# A minibinder against Dps, side chain by side chain

The target is the DNA starvation/stationary phase protection protein Dps from the PVC group.

Target sequence: MSKEKLNPTQNSVPAKARVELVGLLNAALADLSDLYSQAKQAHWNVRGKRFYALHKLFDEVAGSVEEHLDDVAERAVQLGGHAHGTVRQVAKASRLKDWPSDKDNQEAYVDVLAERFAVVANAVRASIDRSAALGDADTADLLTGVSRDLDKSLWLLEASR

Starting minibinder: SRYDGMPPREAFREARLAVPEALEEVEEAGDEDGEVQPSEEAVERYLRALHEAYDAYLELLAQ

Modelled complex:
């Protein structure tokens, strides 16, 4: 994403840093929004012996992701940016592969969803140090919380193989 | 938590072992077509076992 014009704010993080922070947050927003949709897709379509258990687990991890995407979007706005969270914006910016259309068995669903969580968790973790280096400890703290919770969700999925 | 007061290494070992046991209970209750499903209590035990194992792991790392 190119740099974009910031809205006025009395937030003391320098404007140059806020441009880059908004970019990092919108990249995370796109990934988290896509991850949410894929977790819900898995939740809706899973079949098999473990249907009811996985239906609930997938919805639980989707709910956590939904909270994170909202927090990330709001932080971008607090820094004077715009959140870019429409379906078309997410489709253009997300780093995730699409959900496979040719699989519906529960073992594949767990494996694919875990892989998607790993991609997003690792990308969010990589942004923590950059946020701190840009002088925004609050964004670094927010992303640390998101990263830790995504790691938890990944662990729960891997433990369910 | 039923692991409160237990040494962290022991708590994690016990909590981690409970996960495959709870998962087996869920699998044994269902059929291949998904027409027979585990009880809500069995699913709740499985989800709880997952969370308890993760929490015990975090307490172990904090030592």
């Amino acid at each position: 994403m190119s740099k974009e014009k910031l809205n006025p704010t009395q937030n003391s993080v320098p404007a140059k840093a806020r441009v880059e922070l908004v970019g990092l947050l919108n990249a995370a927003l796109a990934d988290l929004s896509d991850l949410y949709s894929q977790a819900k897709q898995a939740h809706w379509n899973v079949r098999g012996k473990r249907f009811y258990a996985l239906h609930k687990l997938f919805d639980e991890v989707a709910g956590s992701v939904e909270e994170h995407l909202d927090d990330v979007a709001e932080r971008a706005v607090q820094l004077g940016g715009h959140a870019h969270g429409t379906v078309r914006q997410v489709a253009k910016a997300s780093r995730l592969k699409d959900w496979p259309s040719d699989k519906d068995n529960q073992e594949a669903y767990v494996d694919v969803l875990a892989e998607r969580f790993a991609v997003v968790a690792n990308a969010v973790r990589a942004s923590i140090d950059r946020s701190a280096a840009l002088g925004d400890a609050d964004t670094a703290d927010l992303l640390t919380g998101v990263s830790r919770d995504l790691d938890k969700s990944l662990w729960l999925l891997e433990a369910s193989r | 938590s039923r692991y409160d007061g237990m040494p962290p290494r022991e708590a994690f070992r016990e909590a981690r072992l409970a996960v495959p046991e709870a998962l087996e209970e869920v699998e044994e209750a269902g059929d291949e077509d998904g027409e027979v499903q585990p009880s809500e209590e069995a699913v709740e035990r499985y989800l709880r076992a997952l969370h308890e194992a993760y929490d015990a792991y975090l307490e172990l790392l904090a030592q």

All structures here are computed rather than measured, as is each verdict on whether a change helps binding, hurts it or leaves it alone.

## The binder's helices and the loop between them

The first variant, Y54V, ranks worse than the starting design. Tyr54, in the binder's second helix, lies against target Lys152 and Trp155, and with valine there the complex has no reliable predicted arrangement. An aromatic ring can cover both a tryptophan and the hydrocarbon stem of a lysine, which short, branched valine probably cannot reach.

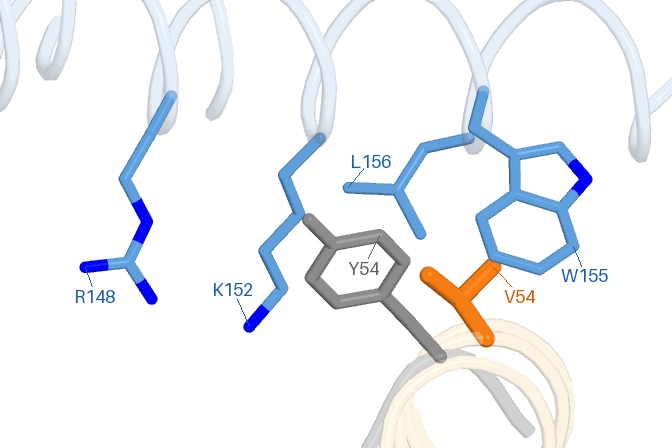
Y54V near target Lys152 and Trp155, with the old side chain in gray, the new one in orange and target residues in blue. Dashes in these pictures mark polar contacts in a single prediction; the text counts only contacts that most of the models share.

With G30P, computed binding goes down. Gly30 in the binder's loop only grazes target Lys49, so lost contact hardly explains why the proline variant cannot be placed with confidence. Proline's ring may restrict the backbone in a way this loop does not accommodate.

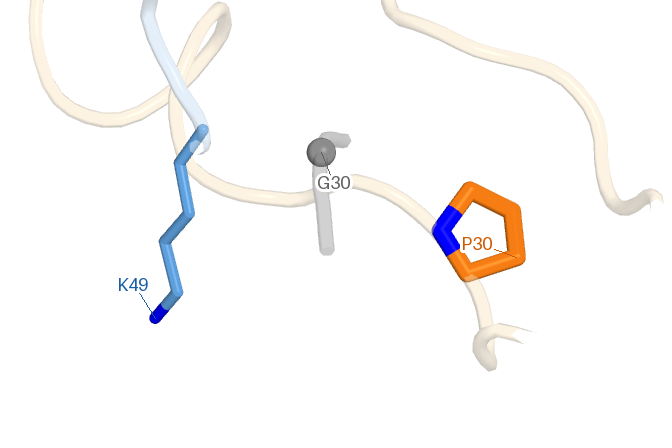
G30P beside target Lys49, with the variant laid onto the earlier design's pose.

Together, F12Y and Y46F are predicted to be advantageous. In the binder's first helix, Phe12 has no consistent partner, while Tyr12 just brushes target Trp155. In the second, Tyr46 rests on target Ala53 and hydrogen-bonds to Ser160, whereas Phe46 lacks the hydroxyl and simply packs against both.

Elsewhere, binder Tyr57 comes onto target Trp155, binder Val26 leaves target Arg50, and binder Gln37 loses its hydrogen bond to the backbone of target Gly48. A less polar ring may suit position 46, but neither change can be credited alone. Both are carried forward.

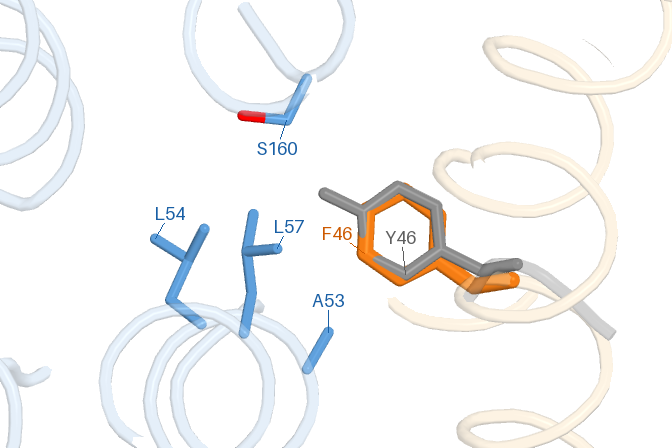
Y46F among target Ala53, Leu54, Leu57 and Ser160.

L23D ranks far worse than this new best design so far. Leu23, in the binder's first helix, leans on target Arg50, and the aspartate variant yields no dependable pose. An acid next to an arginine sounds attractive, but arginine also has a long nonpolar stem. Leucine presumably exploits that surface, while a short carboxylate would be costly to shield from water.

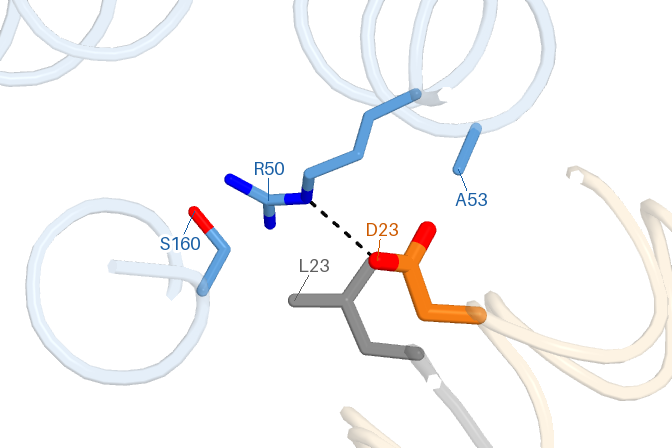
L23D with target Arg50, Ala53 and Ser160.

Computed binding drops steeply with L50A. Binder Leu50 reaches from the second helix to target Leu57 and Ala159, and once it is trimmed to a methyl group the docking becomes uncertain. The likely cause is a gap in the hydrophobic middle of the interface.

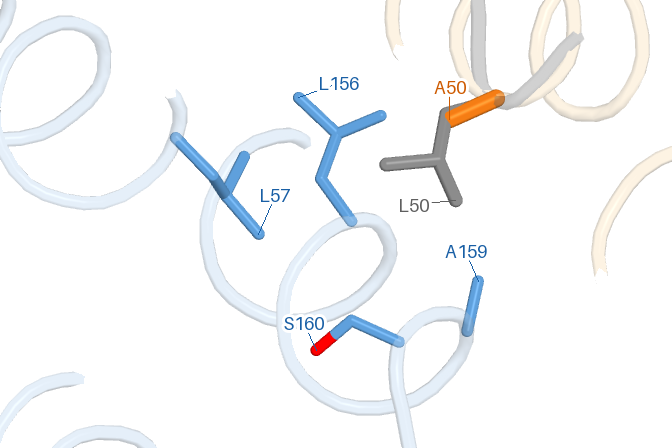
L50A facing target Leu57, Leu156, Ala159 and Ser160.

The pair E27Q and F46Y is computed to be strongly unfavorable. Glu27, in the binder's first helix, lies along target Lys49 and Arg50 and forms a salt bridge with the arginine, while binder Phe46 covers target Ala53 and Ser160. The variant removes the charge and restores the hydroxyl, and it gives no trustworthy pose. Either change could be responsible.

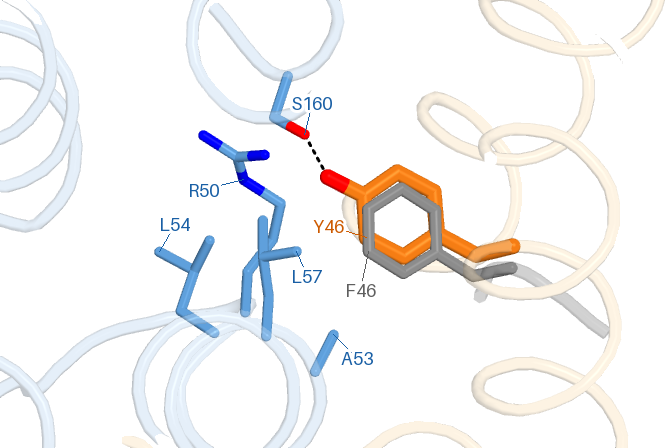
F46Y near target Ala53, Leu57 and Ser160.

## Around the target's Gly48 to Tyr52 segment

G34N ranks better and is kept. Gly34 in the binder's loop scarcely reaches target Gly48. Asn34 hydrogen-bonds to that residue's backbone, packs against target Phe51 and uses its own backbone to hydrogen-bond to target Tyr52. A small amide is a natural partner for exposed main chain, and it plausibly fastens the two loops together. Binder Tyr12 also settles onto target Trp155, although binder Gln37 and Val43 come away from target Phe51 and Ala53, respectively.

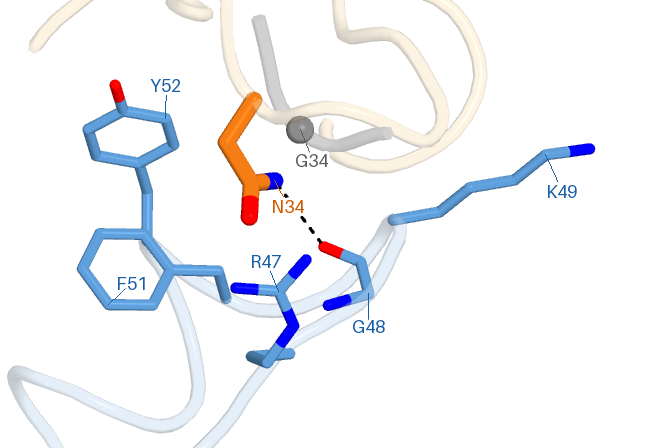
G34N alongside target Gly48, Phe51 and Tyr52.

L23W is predicted to be severely damaging. Where binder Leu23 touches only target Arg50, the tryptophan also reaches target Ala53, Leu54 and Ser160, and hydrogen-bonds to the Ser160 backbone. Binder Val43 and Leu47 gain packing on target Ala53 and Lys56 as well.

Against that, binder Arg16, Val26 and Gln37 lose their respective contacts with target Ala159, Ala53 and Tyr52. The bulky indole may win its local contacts by shifting the rest of the binder into a poorer fit.

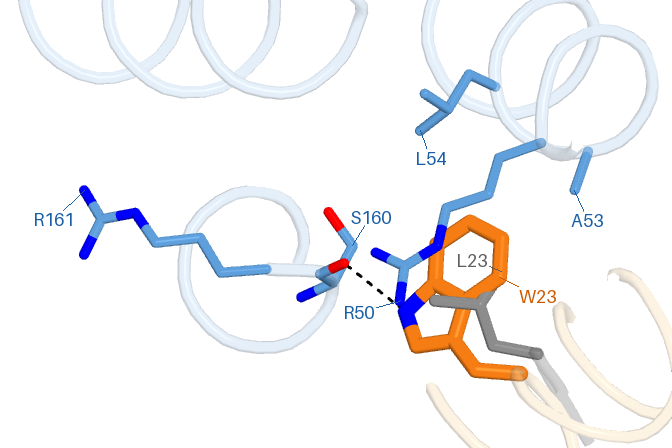
L23W amid target Arg50, Ala53, Leu54 and Ser160.

On its own, E27Q sends computed binding sharply down. Binder Gln27 still lies against target Lys49 and Arg50, but the salt bridge is gone. Binder Asn34 also loses its hydrogen bond to target Gly48, and binder Val43 leaves target Tyr52. Because glutamine has nearly the shape of glutamate, the charge appears to be what matters beside these basic residues. This change could account for the earlier result with F46Y, though it does not show that the tyrosine is harmless.

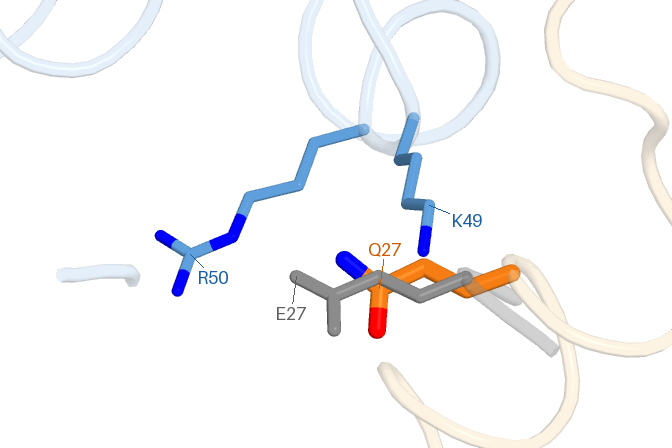
E27Q next to target Lys49 and Arg50.

## The target's helical face and neighboring loop

Combining L50Q with Y57V ranks far worse. Both sit in the binder's second helix, where Leu50 meets target Leu57 and Ala159 and binder Tyr57 meets target Trp155. No convincing pose emerges for the variant. A polar amide on a nonpolar patch and the loss of a ring beside the tryptophan could each be costly, and their effects cannot be separated here.

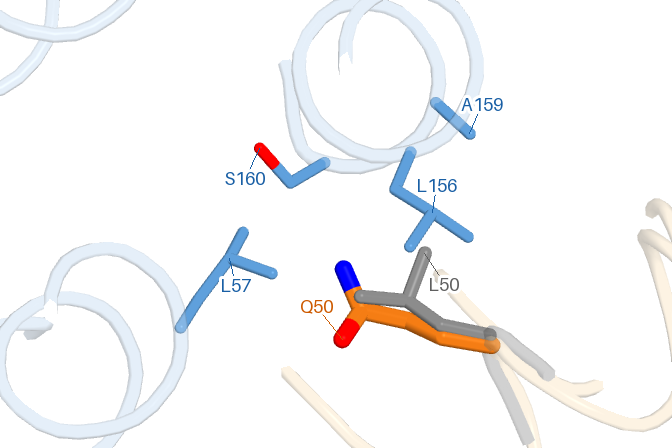
L50Q near target Leu57, Leu156, Ala159 and Ser160, with the variant superimposed on the earlier design's pose.

Computed binding goes up with G30S, which joins the best design so far. Binder Gly30 by now has no persistent contact with the target, whereas Ser30 rests against target Lys49. Serine seems to add a little surface at the rim while leaving the loop freer than proline would, which fits both results at this position.

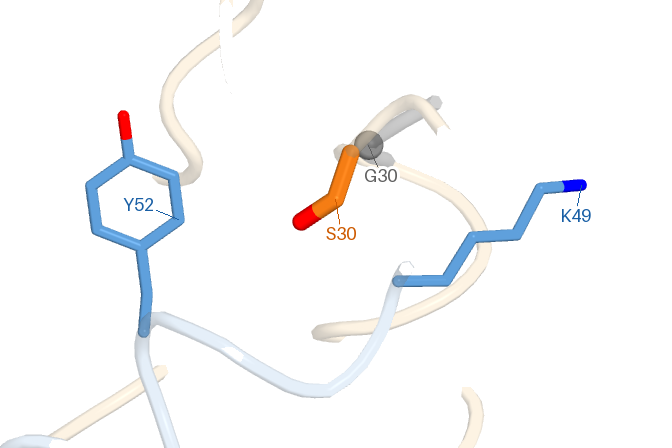
G30S with target Lys49 and Tyr52.

N34I is computed to be highly unfavorable. In the binder's loop, Ile34 packs against target Phe51 and Tyr52 and retains the main-chain hydrogen bond to Tyr52. Its side chain cannot make asparagine's hydrogen bond to the backbone of target Gly48, however. Taken with the gain over glycine, this suggests that the polar link is worth more here than extra hydrophobic contact.

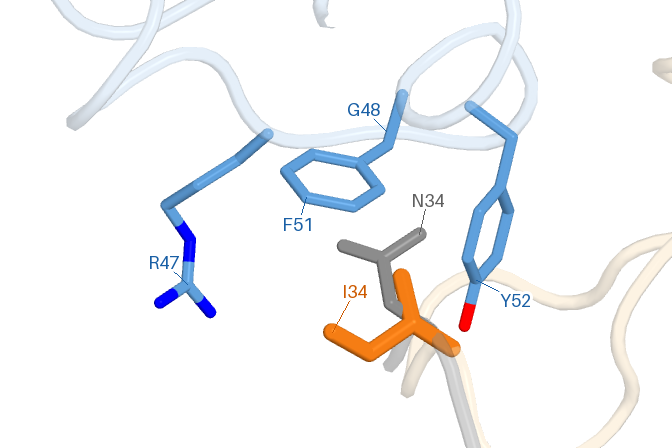
N34I beside target Gly48, Phe51 and Tyr52.

V43F brings a large fall in computed binding. Val43, in the binder's second helix, fits against target Tyr52 and Lys56, and with phenylalanine the binder's placement is in doubt. Those neighbors could suit a ring chemically, so the trouble is probably a lack of room.

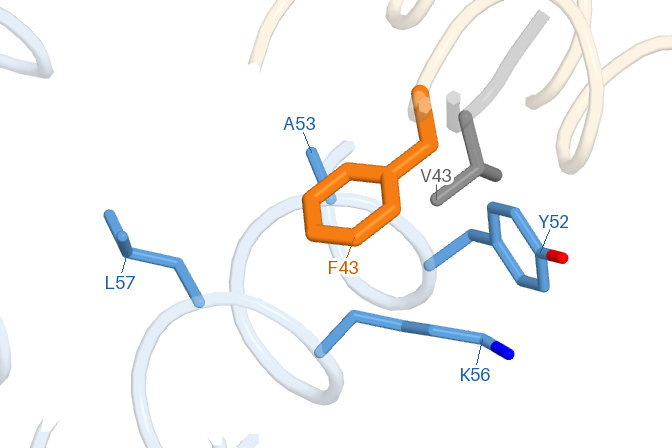
V43F among target Tyr52, Ala53, Lys56 and Leu57.

The Y54E variant ranks far below the best design so far. Glutamate could in principle pair with target Lys152, but it gives up the ring that binder Tyr54 lays across that lysine and target Trp155, and no reliable pose results. As with valine, the missing flat surface is the likely problem, now perhaps compounded by a partly buried charge.

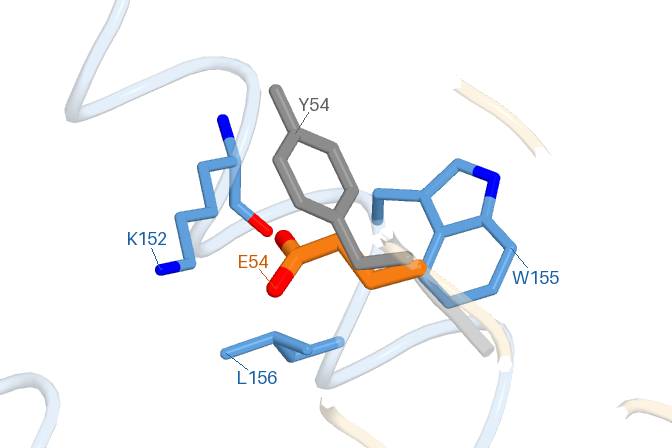
Y54E near target Lys152, Trp155 and Leu156, with the variant overlaid on the earlier design's pose.

L50H is predicted to do heavy damage. Binder Leu50 at this stage touches target Leu57, Ala159 and Ser160. Histidine keeps Leu57, trades Ala159 for target Leu156 and hydrogen-bonds to Ser160.

The surroundings rearrange too: binder Tyr12 gains a hydrogen bond to target Trp155, and binder Val19 replaces Arg16 against target Ala159. Binder Val43 and Phe46 lose touch with target Tyr52 and Ser160, respectively. The new hydrogen bonds apparently do not repay the cost of putting a flat, polar ring where leucine fits.

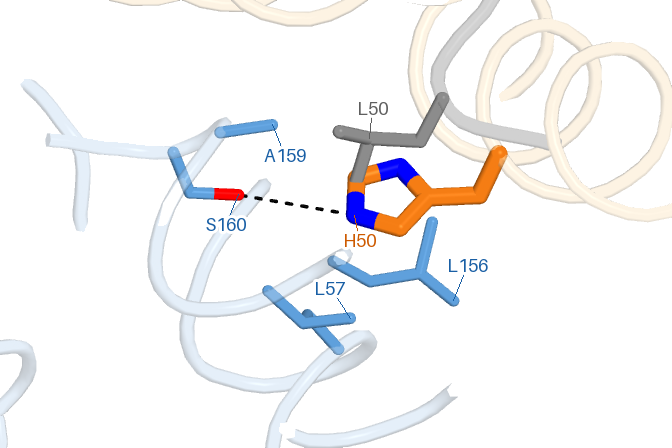
L50H facing target Leu57, Leu156, Ala159 and Ser160.

Q37R is predicted to be tolerated, ranking about level with the best design so far. Either side chain in the binder's loop lies against target Tyr52, so a long stem may matter more than the group at its tip. With no clear gain, Gln37 stays.

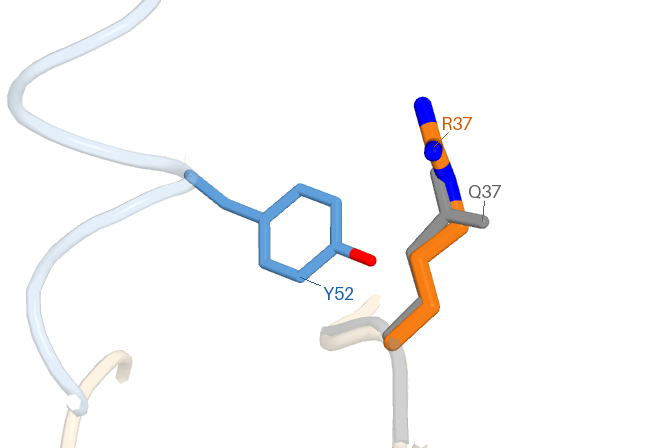
Q37R beside target Tyr52.

## The second helix against target Leu57 and Trp155

With F46M, computed binding goes down a long way. Binder Phe46 spans target Ala53, Leu57 and Ser160, but methionine holds on to Ala53 alone, and binder Leu23 picks up a contact with Ser160. Being hydrophobic is seemingly not enough, since a thin, flexible chain covers this patch less fully than a rigid ring.

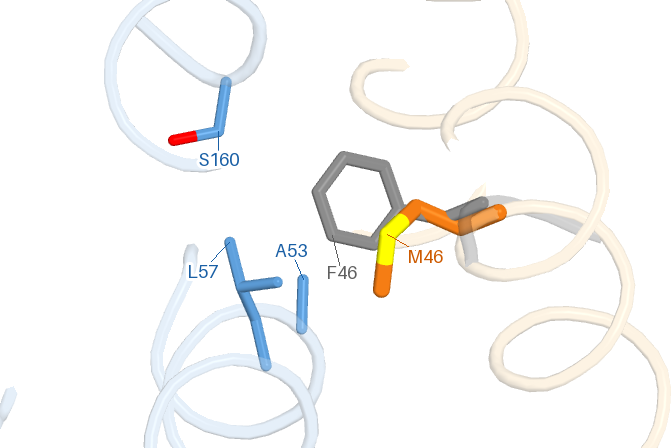
F46M with target Ala53, Leu57 and Ser160.

V19L and Y54K together are computed to be very unfavorable, and the variant has no well-defined pose. Val19, in the binder's first helix, only skims target Ala159, while binder Tyr54 covers target Lys152 and Trp155. Lysine at 54 removes the ring and puts a positive charge beside another. The earlier changes at this position make it the likelier cause, but a contribution from Leu19 cannot be excluded.

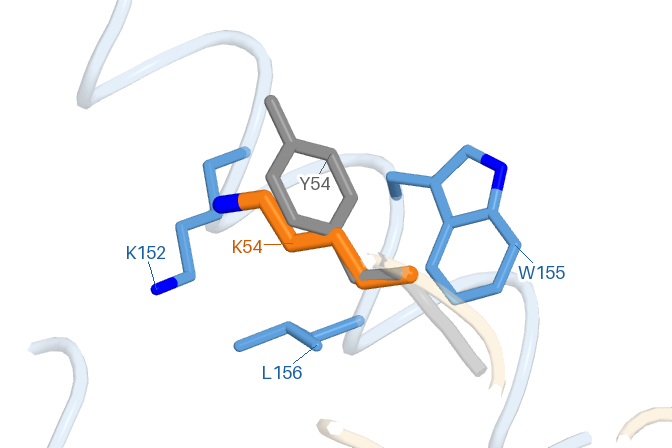
Y54K near target Lys152, Trp155 and Leu156, with the variant placed on the earlier design's pose.

L50W ranks much worse. Binder Leu50 nestles against target Leu57, Ala159 and Ser160, and with tryptophan the complex cannot be modelled with any certainty. The indole is probably too large. Alongside alanine and histidine, it points to a site that is selective for both size and nonpolar character.

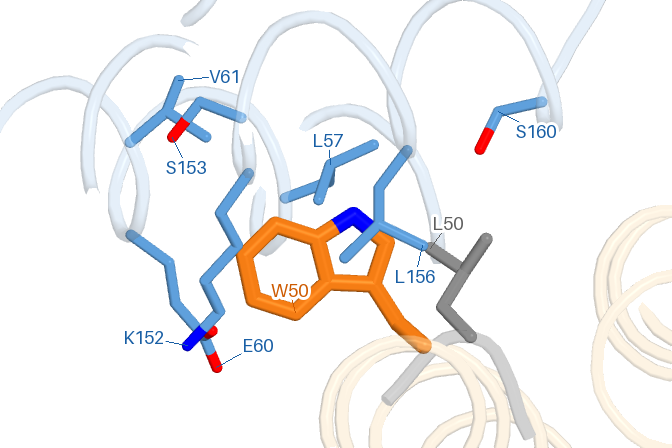
L50W among target Leu57, Glu60, Lys152, Leu156 and Ser160.

## The whole interface

The best design overall carries F12Y, G30S, G34N and Y46F. It ranks far better than the start, and its interface is predicted with confidence.

Final sequence: SRYDGMPPREAYREARLAVPEALEEVEEASDEDNEVQPSEEAVERFLRALHEAYDAYLELLAQ

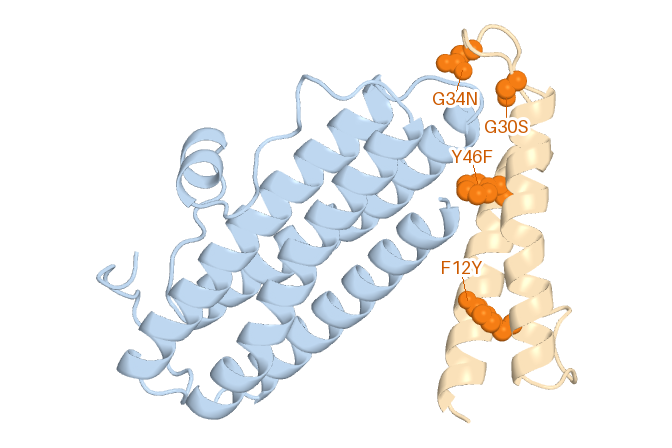
The final complex, with the target in pale blue, the binder in pale orange and the side chains that differ from the start as orange spheres.

The predictions favor a closely fitted, largely nonpolar second helix on the binder. That means a compact valine at 43 against target Tyr52 and Lys56, phenylalanine at 46 over target Ala53, Leu57 and Ser160, and leucine at 50 against target Leu57, Ala159 and Ser160. At 54 they favor tyrosine's ring across target Lys152 and Trp155. Binder Tyr12, Arg16, Ala53 and Tyr57 also surround that tryptophan, and binder His51 hydrogen-bonds to target Glu60, though none of these is tested alone.

Toward the target's basic Lys49 and Arg50, the preferred binder residues are leucine at 23, a negatively charged glutamate at 27 and a small serine at 30. Asparagine at 34 supplies an amide for the backbone of target Gly48, while position 37 accepts glutamine or arginine.

The predictions argue against oversized rings at binder positions 23, 43 and 50, an acid at 23, a small or polar residue at 50, and giving up the ring at 46 or 54. They also disfavor neutralizing Glu27, putting proline at 30 and trading the amide at 34 for hydrocarbon. On this surface, they reward side chains that match each site's size and polarity over those that merely add contacts.